# Replacements in a minibinder for an AcrR family DNA-binding transcriptional regulator

Target sequence: MTRRTVSSRIGGRLPGVSHPRRPDPARRSERSRRAVLAAARELVTELGYAKVSIEAIAARAGVGKQTIYRWWPSKGAVIFDSFLELSEGGDGVRLPDTGDLEADLKTVMRATVAEFADPAFEAPIRALNLEIVGDPALAALYREKLAAPVDEAKKERLRSAQRAGQLAADADLDLVLEVLYAPLHQRWLHRAGPLTPEYADALVEAALRAFAP

Starting minibinder: DLILTFEFIEEGGRVTVNISAPESPGARSAFFRLLLRSFARDFQKFADEFYAEHREEEWSQELAEELVRQGEEAFSEDLRLLALIYRVFNAQ

All structures and binding effects described here are computed predictions, and none has been measured.

## Step 1: F6M+E23M+R33W

F6M+E23M+R33W is a poorer predicted binder than the starting design, which remains the incumbent. On the binder's first strand, F6 forms a backbone hydrogen bond with target V6, whereas M6 only grazes that residue. M23, in a loop, and W33, in the first helix, both settle against target W71, and W33 removes a like-charge pairing with target R33. Weaker strand pairing may outweigh these gains, although the replacements cannot be judged separately.

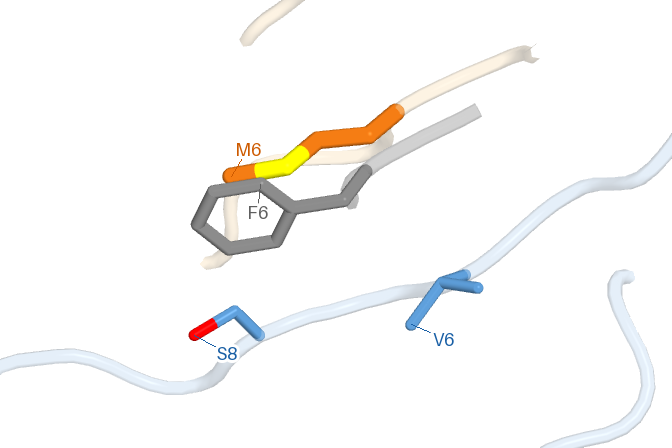
F6M beside target V6 and S8, with the old side chain in gray, the new one in orange and target residues in blue. Throughout, dashed lines are the polar contacts of just the one model drawn; some don't hold up in repeat predictions, and the text doesn't count them.

## Step 2: L34R

With L34R, the design is superior by the score and becomes the incumbent. In the first helix, L34 lies against target V93 and L146. Arginine gives up V93 but keeps L146, adding a hydrogen bond to that residue's backbone and a salt bridge to target E88. The site probably suits a long side chain that offers both a nonpolar stem and a polar tip.

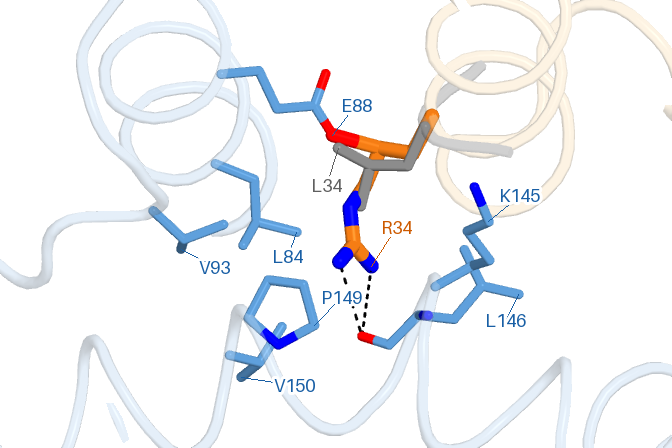
L34R with target E88, V93, L146 and their neighbors.

## Step 3: P22W

P22W leaves the score essentially unchanged and is not kept. The loop proline skims target R21, while tryptophan rests against target R22, and binder R41 gains a salt bridge to target D91. These added contacts bring no evident predicted benefit.

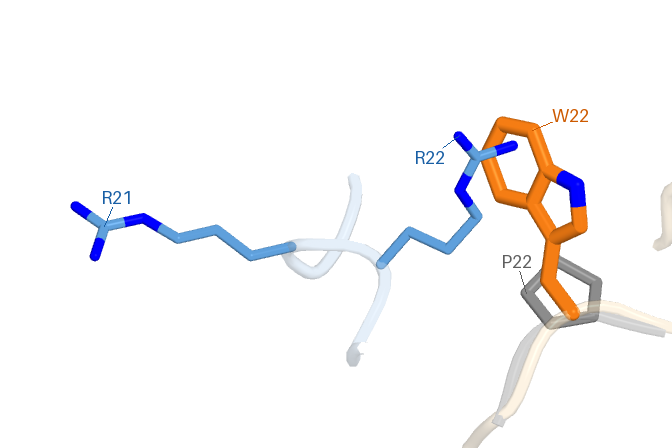
P22W near target R21 and R22.

## Step 4: A64Q

A64Q is about level with the incumbent, which stays. A64, in the second helix, has only glancing contact with target R4 and V6, and glutamine finds no lasting partner. Some contacts with the target's N-terminal segment lapse, including the hydrogen bond from binder T5 to target S7, at no apparent cost.

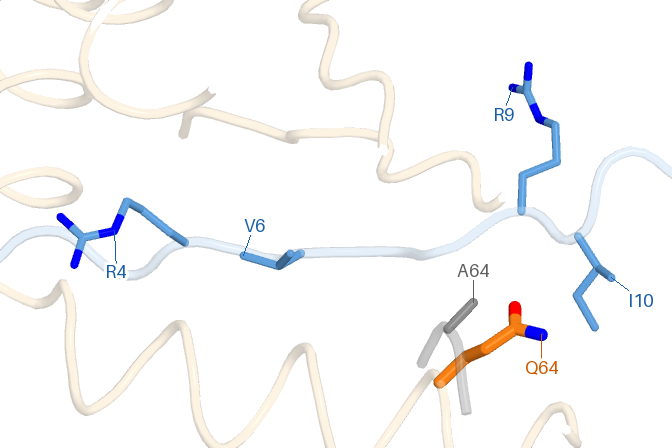
A64Q with target R4, V6, R9 and I10.

## Step 5: E10L+R28N+A30R

E10L+R28N+A30R gives a better predicted binder, and all three replacements are carried forward. In the first helix, A30 scarcely reaches target D81. R30 extends along target F80, D81 and F121 and forms salt bridges with D81 and E115, a good chemical match for an aromatic and acidic patch. In the preceding loop, N28 retains contact with target W71 but loses the arginine's hydrogen bond to the backbone of target R70.

The binding arrangement also changes. Binder E10 pairs with target T2, whereas L10 makes backbone hydrogen bonds with target R9 and G11 and leans on I10. Binder L2 moves from target I10 to T2 and R3, so the target's N-terminal segment now runs the opposite way along the strand. R30 is a plausible source of the gain, but its share is not isolated.

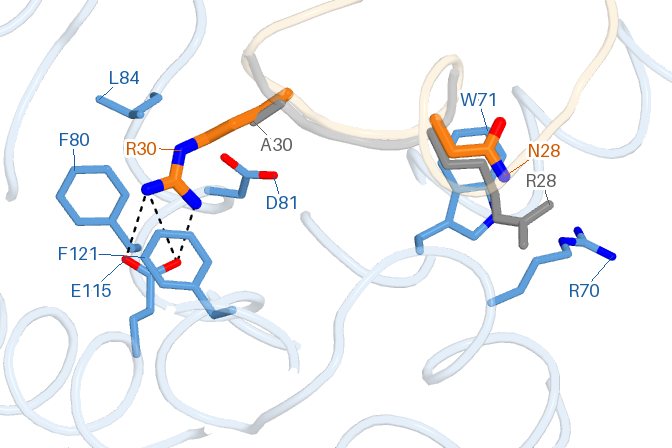
A30R and R28N among target R70, W71, F80, D81, E115 and F121.

## Step 6: L2M+R33Y+L81K

L2M+R33Y+L81K is far inferior by the score and is discarded. The complex cannot be modelled reliably, so the new contacts are unknown. In the incumbent, L2 pairs with the target's N-terminal segment, R33 meets target R33, and L81 in the second helix sits against target L141 and Y142. A charge in that hydrophobic site could be costly, though the other replacements may contribute.

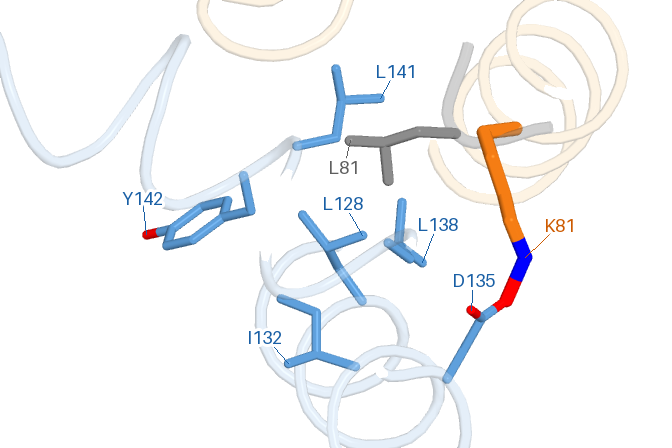
L81K with target L138, L141, Y142 and nearby residues.

## Step 7: E23L+A64P+V88S

The design carrying E23L+A64P+V88S is a poorer predicted binder, so the incumbent stands. L23 loses the glutamate's hydrogen bond to target S29. P64 gains contact with target R4 but places a proline within the second helix. Farther along that helix, V88 covers target P124 and A127, which the smaller, polar serine only brushes. Any of these changes could account for the decline.

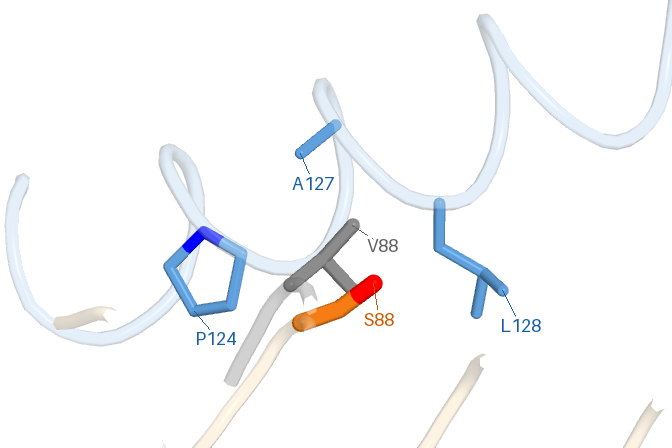
V88S opposite target P124, A127 and L128.

## Step 8: F8I+I9V+V88L

No clear difference in score follows from F8I+I9V+V88L, and the set is not adopted. On the strand, I8 loses the phenylalanine's contact with target V6 but preserves backbone hydrogen bonds to target S7 and R9, and V9 still lies against R9. L88 trades target P124 for L128 while keeping A127. These conservative replacements appear tolerable together, perhaps because backbone pairing and hydrophobic cover both survive.

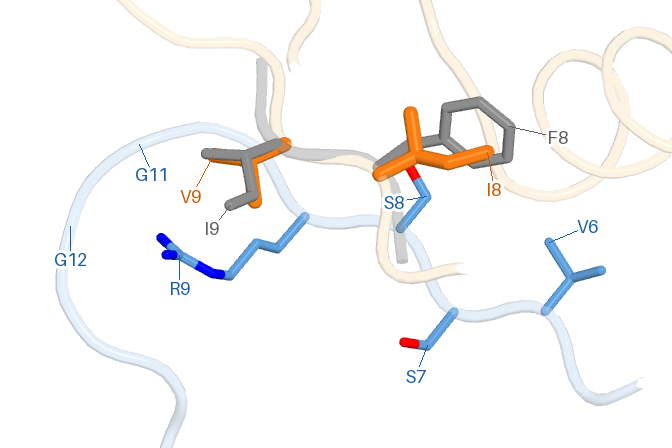
F8I and I9V along target V6, S7, S8 and R9.

## Step 9: D1K+E23K+R33Y

D1K+E23K+R33Y yields a much poorer predicted binder and is dropped. Charge reversal at the binder's N-terminus removes the salt bridge to target R3, and K23 loses the hydrogen bond to target S29. Y33 has no persistent partner, and binder N28 leaves target W71. Extra positive charge may suit this arginine-rich region badly. Binder R33 faces a like charge, yet each set that replaces it with an aromatic residue has scored lower, always with other changes present.

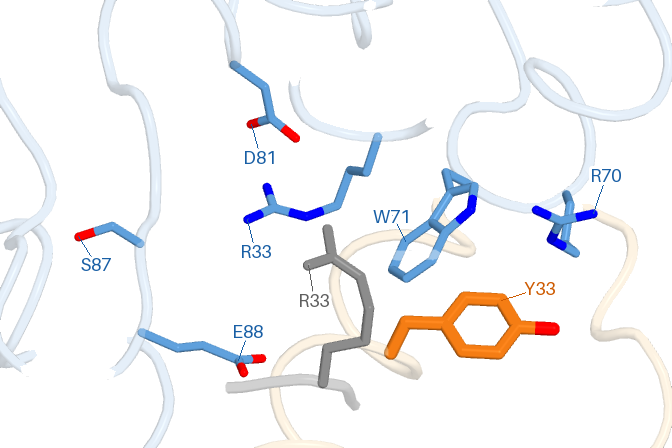
R33Y with target R33, R70, W71 and neighboring residues.

## Step 10: L2F+L35P+L84T

By the score, L2F+L35P+L84T is greatly inferior to the incumbent, which is retained. F2 pairs with target I10 instead of R3 as the strand returns to its starting alignment. P35 exchanges target K145 for L146 and may distort the first helix. In the second helix, L84 contacts target L128 and E131, while the shorter threonine keeps only E131. Helix strain and lost hydrophobic contact are both possible causes.

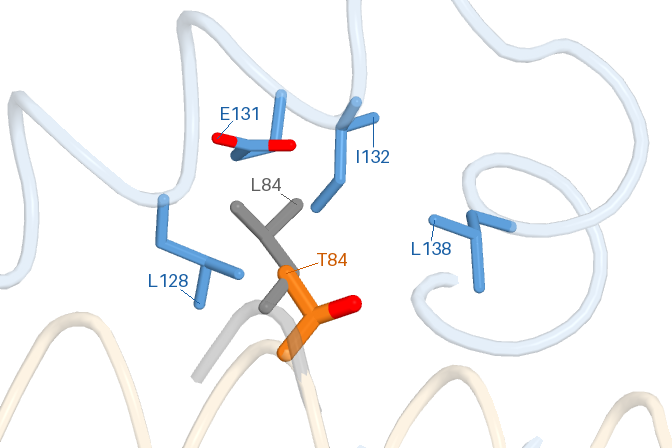
L84T facing target L128, E131, I132 and L138.

## Step 11: F89D

F89D alone makes a far poorer predicted binder and is not carried forward. Near the end of the second helix, F89 lies across target P124 and I125, whereas aspartate makes only slight contact with P124. The strand also slips back toward its starting alignment. The likely penalty comes from exchanging a large nonpolar ring for a small charged group on a hydrophobic surface.

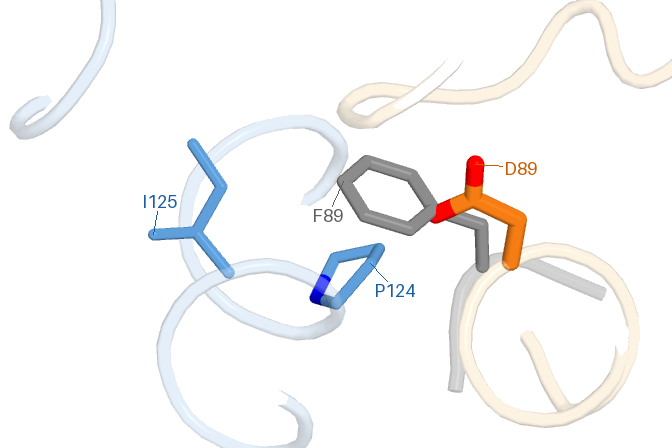
F89D at target P124 and I125.

## Step 12: F6H

The score for F6H is roughly that of the incumbent, which remains in place. F6 contacts target R4 and makes backbone hydrogen bonds with target T5 and S7. H6 bonds to the backbone of target V6 instead, and binder L2 returns to target I10. The strand therefore seems able to pair in either alignment, suggesting that realignment alone does not explain the losses in steps 10 and 11.

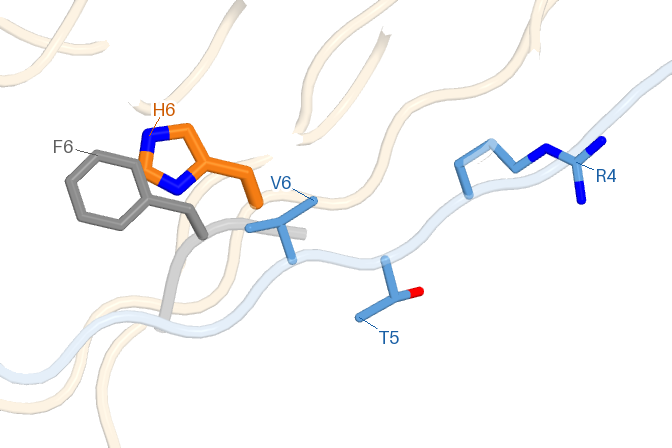
F6H beside target R4, T5 and V6.

## Step 13: L81H

L81H is markedly inferior by the score, and leucine is kept. Histidine still meets target L141 and adds A137 and L138, but it loses Y142. Binder F31 moves from target F121 toward Y142 and L146, and binder D78 leaves target L141. A polar ring probably fits this site less well than leucine and disturbs the neighboring contacts.

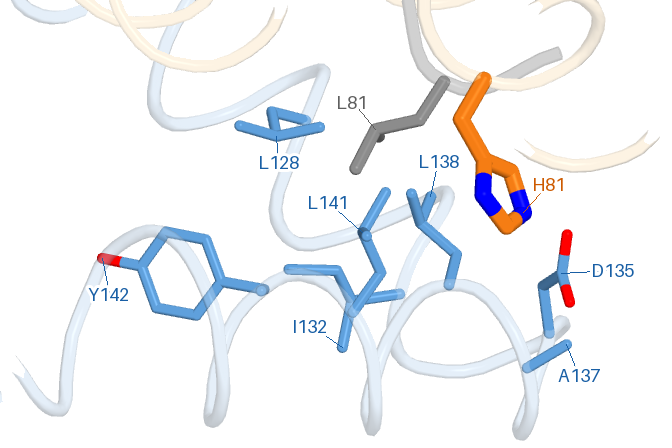
L81H among target A137, L138, L141 and Y142.

## Step 14: L4M+L10K+L81H

L4M+L10K+L81H is a substantially poorer predicted binder than the incumbent and is set aside. The strand resumes its starting alignment, with M4 moving from target R3 and T5 to S8, and K10 from target R9 and G11 to T2. H81 again loses target Y142, this time gaining a hydrogen bond to target D135. Because L81H causes a large decline by itself, it may be enough to explain this one.

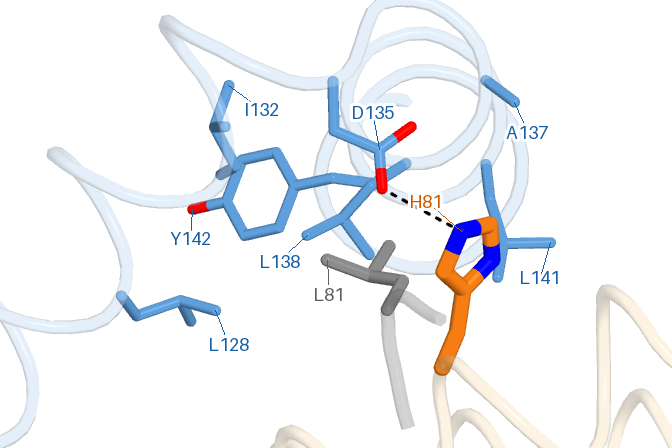
L81H with target D135, A137, L138, L141 and Y142.

## Step 15: E7M+V68A+R80N

E7M+V68A+R80N proves inferior by the score, leaving the incumbent unchanged. On the strand, M7 touches target S7 but forfeits the glutamate's salt bridge to target R9. In the second helix, A68 largely withdraws from target R4 and V6, while N80 loses the salt bridge to target D135 and most contact with L138. A new salt bridge between binder E65 and target R4 apparently does not offset these combined losses.

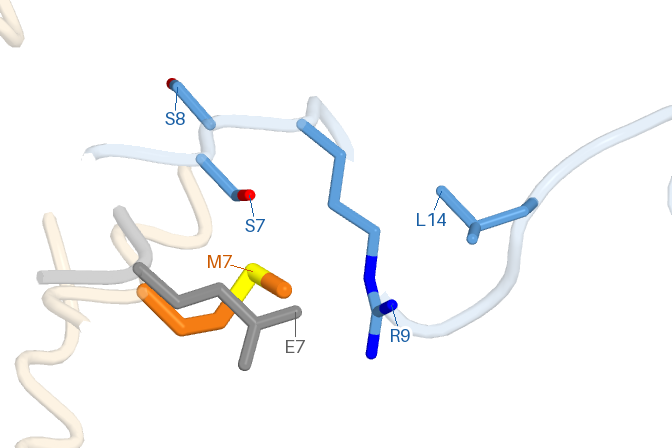
E7M near target S7, S8, R9 and L14.

## Step 16: F31A

With F31A, the design is a poorer predicted binder, and phenylalanine is retained. From the first helix, F31 reaches target F121 and I125, whereas alanine merely grazes target L146. The arrangement changes as well, with binder L2 and L4 leaving target T2. The methyl group is probably too small to fill the hydrophobic space occupied by the ring.

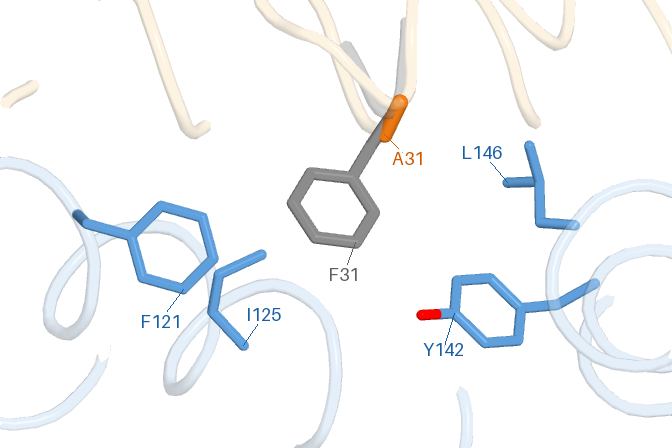
F31A with target F121, I125, Y142 and L146.

## Final design

The best design overall is the incumbent from step 5, which carries E10L+R28N+A30R+L34R. It is a far better predicted binder than the starting design, and its interface is modelled with confidence.

Final sequence: DLILTFEFILEGGRVTVNISAPESPGANSRFFRRLLRSFARDFQKFADEFYAEHREEEWSQELAEELVRQGEEAFSEDLRLLALIYRVFNAQ

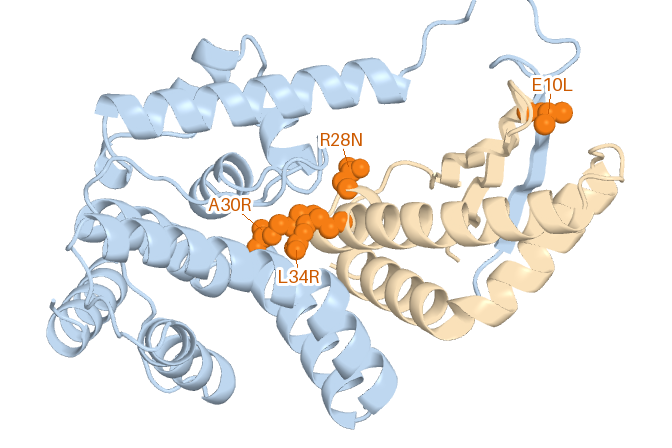
The whole final complex, with the target in pale blue, the binder in pale orange and side chains that differ from the start as orange spheres.

## What the predictions favor

The predictions favor substantial nonpolar side chains against the target's helices. The clearest cases are binder F31 at target F121 and I125, binder L81 at target L141 and Y142, and binder F89 at target P124 and I125. Binder L84 and V88 extend this surface, although the evidence for them comes only from combined replacements.

Around these contacts, long charged side chains are favored where the target offers partners. Binder R34 helps on its own, and in the final model it retains the hydrogen bond to the backbone of target L146, though not the salt bridge to E88. Binder R30, introduced within a favorable set, bridges target D81 and E115. Binder R80 and R87 pair with target D135 and E131, while binder D1, E7 and E72 complement the arginines of the target's N-terminal segment. That segment pairs with the binder's strand largely through the backbone, and some changes of side chain and alignment are tolerated there.

The best-supported changes to avoid are a small side chain at binder position 31 and polar or charged ones at 81 and 89. Helical prolines, lysines at 1 and 23, and aromatic residues at 33 appear only in unfavorable combinations, so they warrant caution without being individually implicated.